The nanobody covered the N-terminal tail of a STAS domain-containing protein, the short strand following it, and parts of neighbouring strands and a helix. No experimental measurements were used: all structures and binding outcomes were computational predictions.

Target sequence: MTAAVVLAPVLDLRAAEPLKGELLAARGQALTLDGSAVERLGGLCLQLLLSAIRTWRADGQVLTFVNASEALTTQWSAFGASPSDLSAQDAPQ

Starting nanobody: QVQLQESGGGSVQPGGSLTLSCAASGYTDSIYVMGWFRQAPGKENEGVAAIFRTGGFTTYADSVKGRFTISRDNAKDTVYLRMNSLKPEDTAIYYCASASRGIAIPDAFDYWGQGTQVTVSS

Backbone model:
């Protein structure tokens, strides 16, 4: 099965360590992040997710966001991060 | 502190259907993810499907997408694997597993059932 994580509703400072642990455990394989429940996005969790995007790319593995909530998308953009990071990217290039 | 019991295995002809059940007991409040794995003779263990407690998100192996459906009865701590359009390559021992972390990868699954045999042959 494709590895998956459902992102917590509140991705604040207190969520950062569990999120980091989940990302590290999934490293080395394709990963799907379900963003449907997200209501708040803090800067530390944003940095973890941006670091994961770079890490999976460097590993040659696919990281895909699915079902990104409006709150996730809006706050992602408000931090100045690219909205294209949240698009589905599981098609081979 | 979690016990998992599979049921529903058996023999079926190609194209047939089976539904597997897995009942969880013990400290079930710690379960974030339940899933199904399978091991065919001479093959490595393969993740088949998983379902998350929160939101009911599901993930599948590419080889079973569109044929298998994982579902959960929230009241009973029971998950089901409905297997349709079964093929000989689906023949394996199927294991139920649970994870106390919110991640669906093999290494995250802490508790395992004893397995149930599914055989697909003409």
């Amino acid at each position: 099965m494709t590895a998956a994580v459902v992102l917590a509703p509140v991705l604040d400072l207190r969520a950062a360590e569990p999120l980091k642990g989940e990302l590290l455990a999934a490293r080395g394989q394709a990963l799907t992040l379900d963003g449907s429940a997200v209501e708040r996005l803090g800067g530390l969790c944003l940095q973890l997710l941006l670091s994961a995007i770079r890490t999976w790319r460097a590993d040659g593995q696919v990281l895909t966001f699915v079902n990104a909530s409006e709150a996730l998308t809006t706050q992602w953009s408000a931090f100045g991060a690219s909205p294209s990071d949240l698009s589905a990217q599981d098609a081979p290039q | 502190q979690v016990q998992l019991q599979e049921s529903g295995g058996g023999s079926v002809q190609p194209g047939g259907s089976l539904t597997l059940s897995c009942a969880a007991s013990g400290y079930t409040d710690s379960i974030y993810v339940m899933g199904w794995f399978r091991q065919a003779p001479g093959k490595e263990n393969e993740g088949v499907a998983a379902i998350f407690r929160t939101g009911g998100f599901t993930t599948y192996a590419d080889s079973v997408k569109g044929r298998f459906t994982i579902s959960r009865d929230n009241a009973k701590d029971t998950v089901y694997l409905r297997m349709n359009s079964l093929k000989p390559e689906d023949t394996a021992i199927y294991y139920c597993a649970s994870a106390s972390r919110g991640i669906a990868i093999p290494d995250a699954f802490d508790y395992w059932g004893q397995g149930t045999q599914v055989t697909v042959s003409s």

Numbering ran sequentially along each chain. Initially, the binder's framework, CDR2 and CDR3 surrounded target Met1, while CDR2 lay over the target's strands and CDR3 reached its helix. Each round mutated the baseline, the best design so far. Below, mutated residues belong to the binder and the residues they contact to the target.

## Round 1

In CDR2, alanine 50 to leucine was combined with phenylalanine 57 to asparagine. Ala50 had touched Met1, and Phe57 had covered Ala4, Val6, Asp34 and Val66. Predicted affinity declined sharply from the baseline. No reliable complex emerged; leucine may have crowded Met1, or polar asparagine left a largely nonpolar patch uncovered.

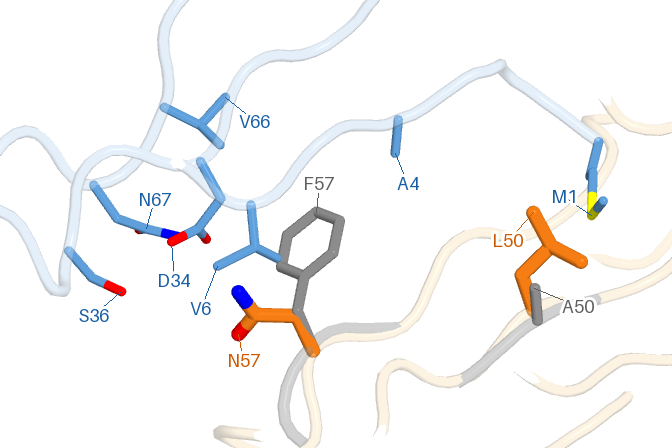
Alanine 50 to leucine and phenylalanine 57 to asparagine, overlaid on the earlier pose near Met1, Val6 and Val66 (old side chains gray, new orange, target blue). Each close-up shows one of several predicted models, with close polar atoms joined by dashes; the text goes by what most predictions agree on, which may be fewer bonds.

## Round 2

The mutations were phenylalanine 57 to tyrosine, threonine 59 to lysine and glycine 102 to isoleucine. Thr59 (CDR2) had contacted Met1 and Ala4 and hydrogen-bonded to the Thr2 backbone; Gly102 (CDR3) had grazed Ala4, Val5, Val6 and Glu22. Modelled binding deteriorated greatly. The binder's placement became uncertain, perhaps because long, charged lysine could not replace threonine's short hydroxyl contact.

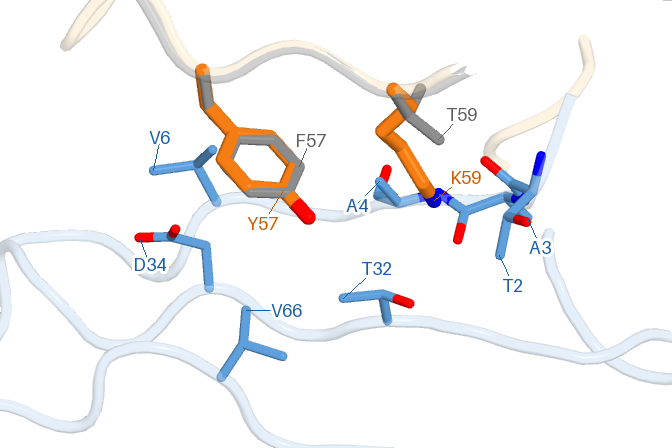
Phenylalanine 57 to tyrosine and threonine 59 to lysine, overlaid on the earlier pose near Thr2, Ala4 and Asp34.

## Round 3

Threonine 59 to isoleucine accompanied arginine 101 to glutamine and alanine 104 to tyrosine, both in CDR3. Arg101 had brushed Ala25, and Ala104 had paired with Ala4 through a backbone hydrogen bond. The variant was expected to bind far more weakly. Its pose was unresolved; the missing hydroxyl or a bulky ring beside the paired backbones could have been responsible.

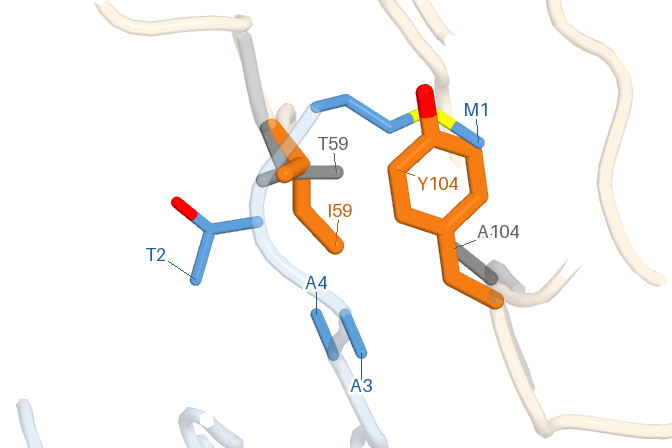
Threonine 59 to isoleucine and alanine 104 to tyrosine, overlaid on the earlier pose along Met1 to Ala4.

## Round 4

Phenylalanine 52 to isoleucine replaced a CDR2 ring lying across Ala4, Val5 and Val6. For predicted binding, this was detrimental. No dependable pose remained, suggesting that hydrophobicity could not substitute for the ring's flat shape.

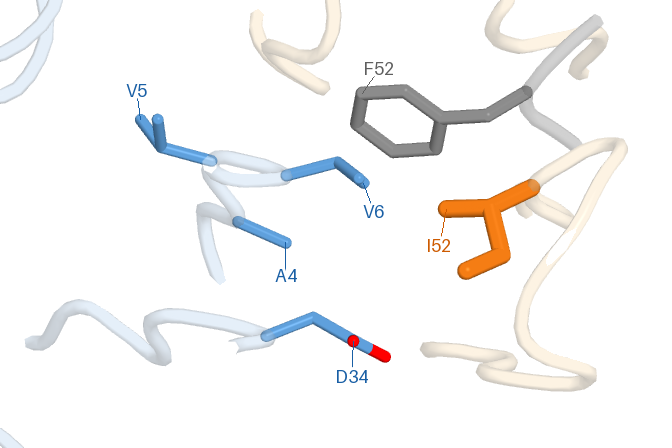
Phenylalanine 52 to isoleucine beside Ala4, Val5 and Val6.

## Round 5

Isoleucine 105 to tyrosine altered a CDR3 residue nestled against Ala3, Ala25 and Ala26. Computed affinity fell steeply. The complex could not be placed confidently, and tyrosine was probably too large for this alanine-lined site.

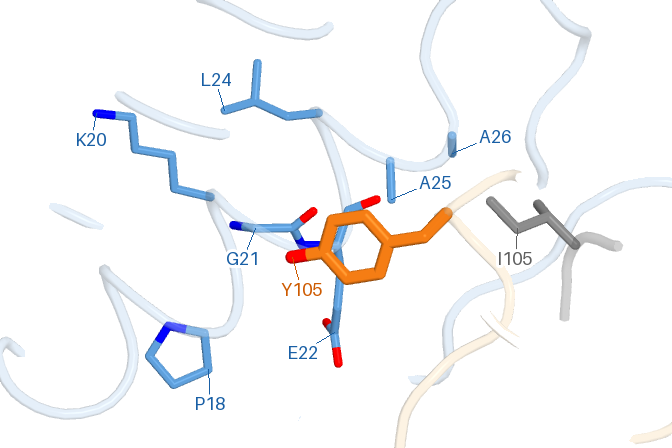
Isoleucine 105 to tyrosine, overlaid on the earlier pose near Glu22, Ala25 and Ala26.

## Round 6

Phenylalanine 52 to tyrosine, glycine 102 to lysine and phenylalanine 109 to isoleucine were combined. The first two sites bordered the target strand, while Phe109 (CDR3) had touched Met1. Predicted binding deteriorated markedly. No trustworthy pose resulted; added polarity against the strand or thinner cover for Met1 may have contributed.

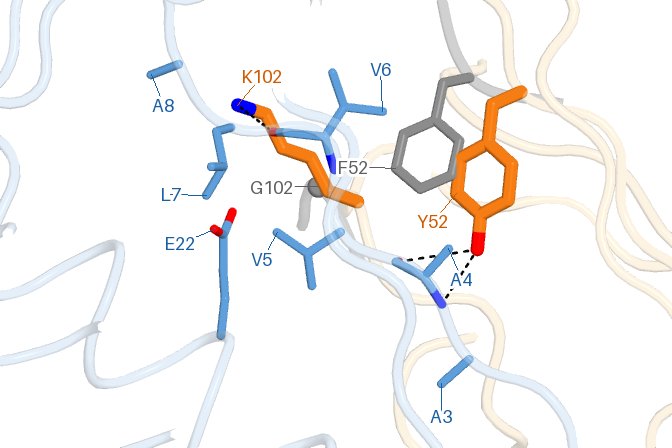
Phenylalanine 52 to tyrosine and glycine 102 to lysine near Val5, Val6 and Glu22.

## Round 7

Glycine 55 to threonine added a side chain at a CDR2 position without steady target contact. The variant was expected to bind much more tightly and became the baseline. Thr55 hydrogen-bonded to Asp34, its short hydroxyl-bearing side chain plausibly suiting the carboxylate beside the nonpolar patch.

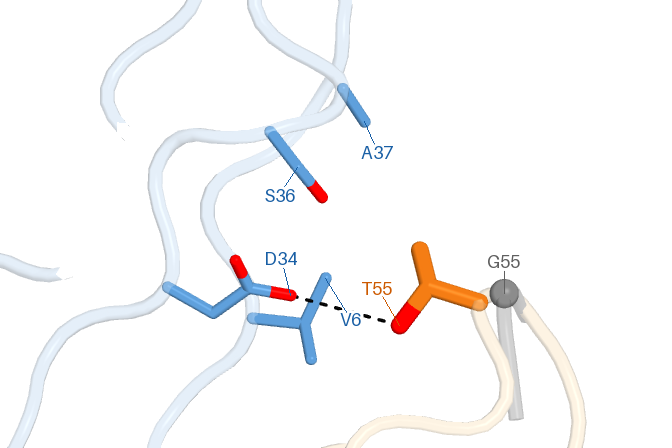
Glycine 55 to threonine near Val6, Asp34 and Ala37.

## Round 8

Phenylalanine 52 to valine shrank the side chain covering Ala4, Val5 and Val6. This was predicted to be strongly detrimental. The pose was indeterminate, presumably because valine could not span those residues.

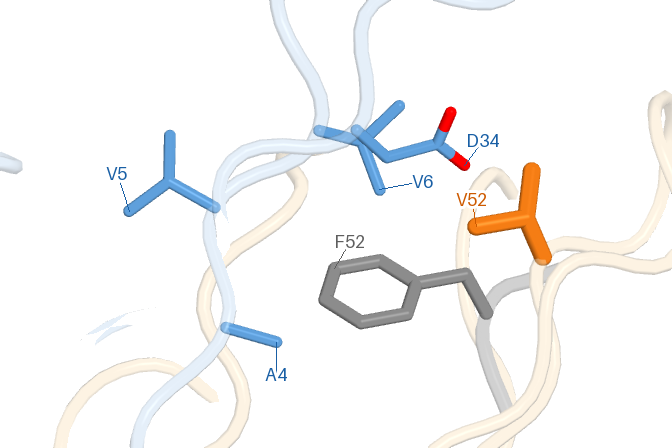
Phenylalanine 52 to valine beside Ala4, Val5 and Val6.

## Round 9

Phenylalanine 52 to proline, glycine 102 to tyrosine and isoleucine 105 to glycine altered residues facing the target's strand and helix. Predicted affinity dropped far below the baseline. No credible complex formed, possibly because two hydrophobic contacts were stripped away while bulk was added near Val6.

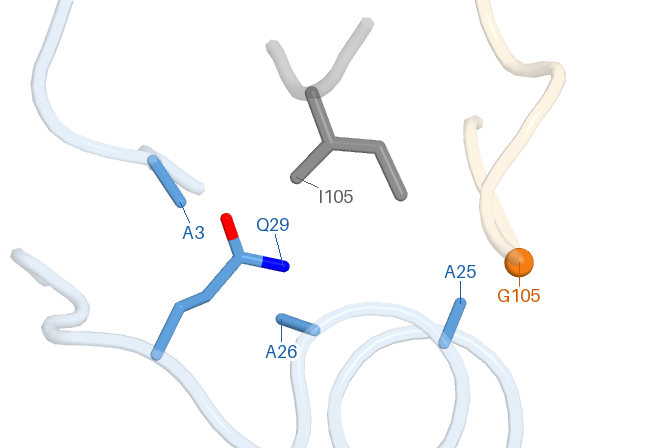
Isoleucine 105 to glycine, overlaid on the earlier pose near Ala3, Ala25 and Ala26.

## Round 10

Phenylalanine 52 to isoleucine was paired with isoleucine 103 to valine and isoleucine 105 to valine. Ile103 (CDR3) had rested on Val5 and Glu22. Computed binding worsened substantially. The pose was unreliable, as in round 4, so losing the ring may have sufficed.

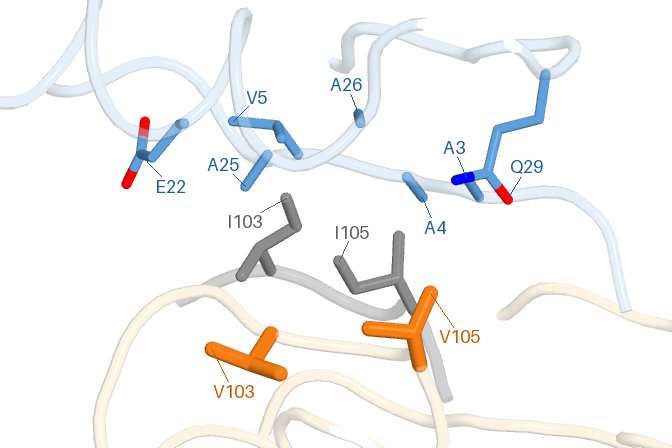
Isoleucine 103 to valine and isoleucine 105 to valine, overlaid on the earlier pose near Val5, Glu22 and Ala25.

## Round 11

The mutations were phenylalanine 52 to tyrosine, threonine 55 to valine and arginine 101 to histidine. Thr55 had bonded to Asp34, whereas Arg101 now lacked a steady partner. Much weaker binding was expected. No clear pose emerged; valine could not donate that hydrogen bond, and tyrosine's hydroxyl may have suited the nonpolar strand poorly.

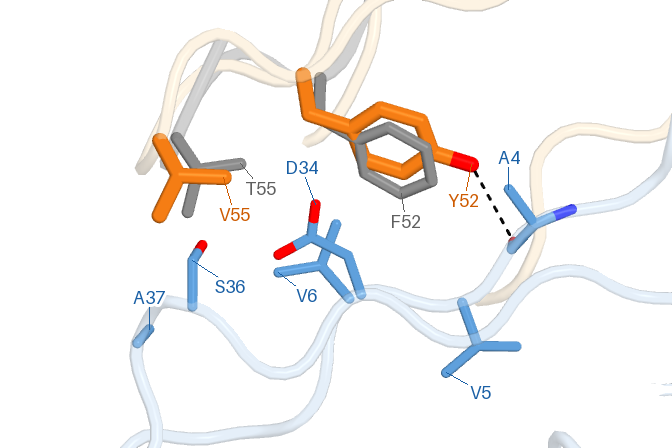
Phenylalanine 52 to tyrosine and threonine 55 to valine near Val6 and Asp34.

## Round 12

Threonine 54 to leucine, in CDR2, joined glycine 102 to asparagine and isoleucine 103 to valine. Thr54 and Gly102 had only skimmed the target around Val6, while Ile103 lay against Val5 and Glu22. The combination was predicted to be beneficial and was carried forward. Leu54 contacted Val6, Pro9 and Ala37, Asn102 touched Val6 and hydrogen-bonded to its backbone, and Val103 kept both partners. Wider nonpolar coverage and the added bond probably helped, though neither was isolated.

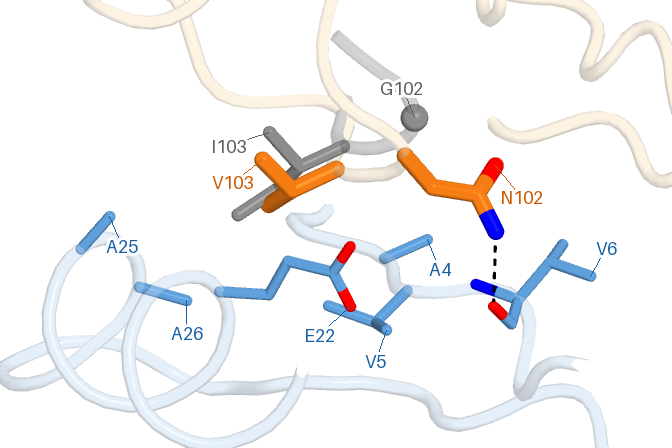
Glycine 102 to asparagine and isoleucine 103 to valine near Val5, Val6 and Glu22.

## Round 13

Leucine 54 to phenylalanine, threonine 55 to asparagine and phenylalanine 57 to threonine reworked CDR2. Leu54 had reached Pro9 and Ala37, Thr55 had contacted Val6 and Asp34, and Phe57 had covered Ala4, Thr32, Asp34 and Val66. Modelled affinity declined severely. Asn55 and Thr57 both hydrogen-bonded to Asp34, but Phe54 made no steady contact, and binder Phe52 and Ile105 lost Val5 and Ala25, respectively. Polar bonds apparently could not repay the lost packing.

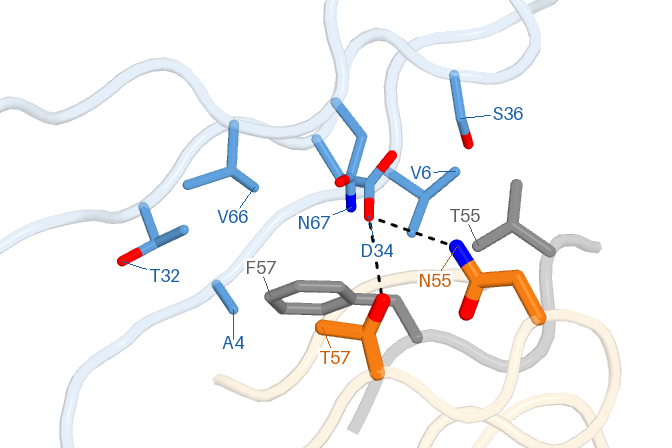
Threonine 55 to asparagine and phenylalanine 57 to threonine near Val6, Asp34 and Val66.

## Round 14

Phenylalanine 52 to leucine, leucine 54 to valine and isoleucine 105 to valine shortened residues contacting the strand, Pro9 and the helix, respectively. Predicted binding deteriorated greatly. Leu52 and Val105 retained their partners, but Val54 reached only Val6. Its shorter reach or the missing ring could explain the decline.

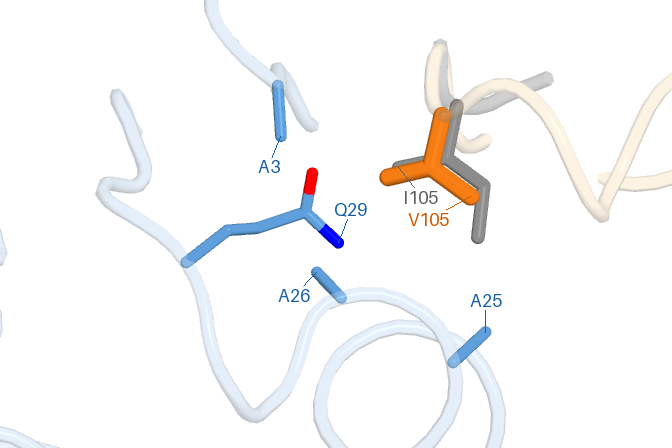
Isoleucine 105 to valine beside Ala3, Ala25 and Ala26.

## Round 15

Phenylalanine 57 to tryptophan enlarged the ring over Ala4, Thr32, Asp34 and Val66. The variant was expected to bind far less tightly. Trp57 kept those partners, but binder Leu54 lost Val6, suggesting that the larger ring disturbed the loop's seating.

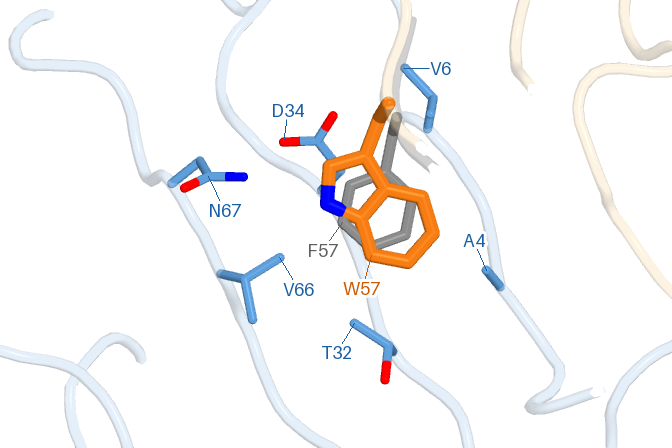
Phenylalanine 57 to tryptophan near Ala4, Thr32, Asp34 and Val66.

## Round 16

Threonine 55 to arginine accompanied isoleucine 105 to valine. Thr55 had engaged Val6 and Asp34, and Ile105 the three alanines. For computed binding the pair was neutral, and the baseline stood. Arg55 touched Ala37 without bonding to Asp34, Val105 kept its partners, and binder Phe57 gained Val6. The new packing may have offset the lost bond.

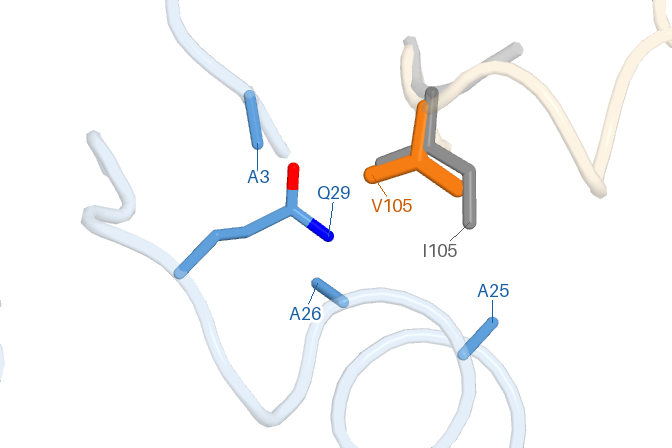
Isoleucine 105 to valine near Ala3, Ala25 and Ala26.

## Round 17

Tyrosine 32 to lysine, at a CDR1 position without steady target contact, accompanied isoleucine 105 to valine at the alanine-lined site. Predicted affinity improved, and both mutations were retained. Lys32 made no steady contact, and Val105 kept its partners. Binder Asn102 exchanged its earlier Val6 bond for backbone hydrogen bonds to Val6 and Glu22. CDR3 may have settled better, but the contacts did not show which mutation was responsible.

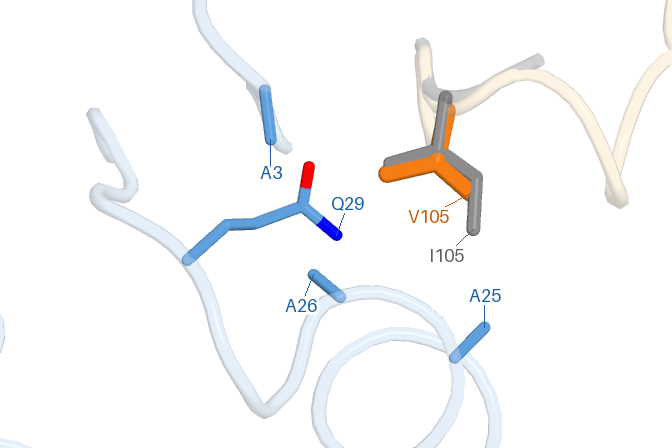
Isoleucine 105 to valine facing Ala3, Ala25 and Ala26.

## Round 18

Phenylalanine 57 to tyrosine added a hydroxyl to the ring covering Ala4, Thr32, Asp34 and Val66. Modelled binding remained comparable, leaving the baseline unchanged. Tyr57 lost Thr32 and binder Thr59 lost Ala4, but the similar ring apparently preserved enough packing.

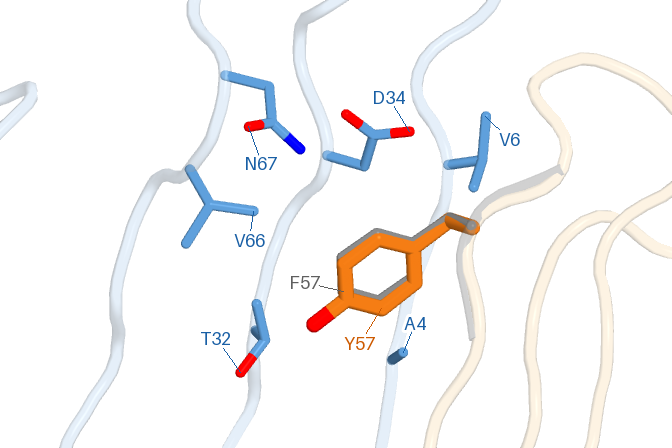
Phenylalanine 57 to tyrosine near Thr32, Asp34 and Val66.

## Round 19

Threonine 55 to serine and phenylalanine 57 to tryptophan changed two residues contacting Asp34. The variant was expected to bind much more weakly. Ser55 merely brushed Val6, while Trp57 hydrogen-bonded to Asp34 but left Val66. Although binder Asn102 regained its earlier Val6 bond, binder Leu54, Thr59 and Tyr60 lost contacts with Val6, Ala4 and Thr2, respectively. Tryptophan may again have unseated the loop.

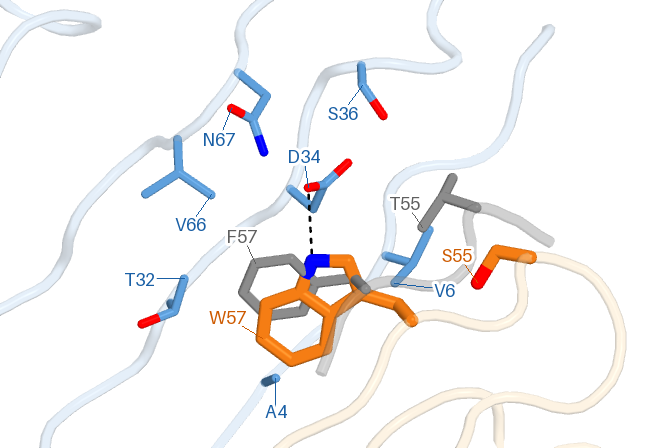
Threonine 55 to serine and phenylalanine 57 to tryptophan near Val6, Asp34 and Val66.

## Final design and target preferences

The round 17 design was best overall, with a confidently modelled interface and predicted binding far above that of the start. It carried Lys32, Leu54, Thr55, Asn102, Val103 and Val105.

Final sequence: QVQLQESGGGSVQPGGSLTLSCAASGYTDSIKVMGWFRQAPGKENEGVAAIFRLTGFTTYADSVKGRFTISRDNAKDTVYLRMNSLKPEDTAIYYCASASRNVAVPDAFDYWGQGTQVTVSS

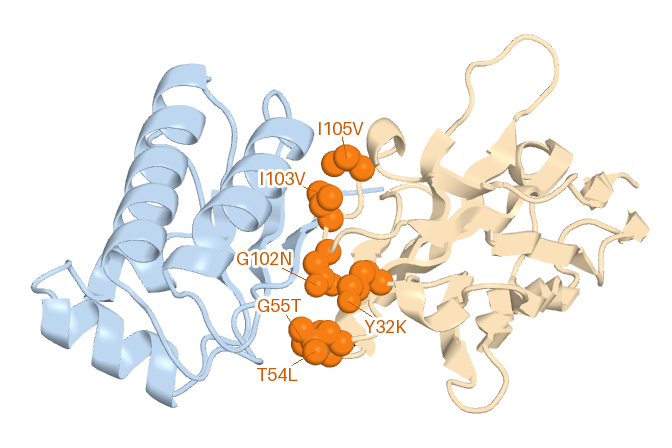
The final complex, target pale blue and binder pale orange, with side chains differing from the start as orange spheres.

The predictions favored close nonpolar packing supported by backbone hydrogen bonds. Binder Phe37, Ala50, Thr59 and Phe109 enclosed target Met1, while binder Gly47, Tyr60, Ala104 and Asn102 paired with the backbones of target Met1, Thr2, Ala4 and Val6, respectively.

On the binder, they favored phenylalanine at 52 over the strand, phenylalanine or tyrosine at 57, leucine at 54 reaching target Pro9, and compact aliphatic residues at 103 and 105 against the helix. Threonine at 55, beside target Asp34, gave the clearest single predicted gain, although arginine was tolerated in one combination. They disfavored replacing Phe52, placing tryptophan at 57 or tyrosine at 105, and trading broad CDR2 packing for extra polar contacts.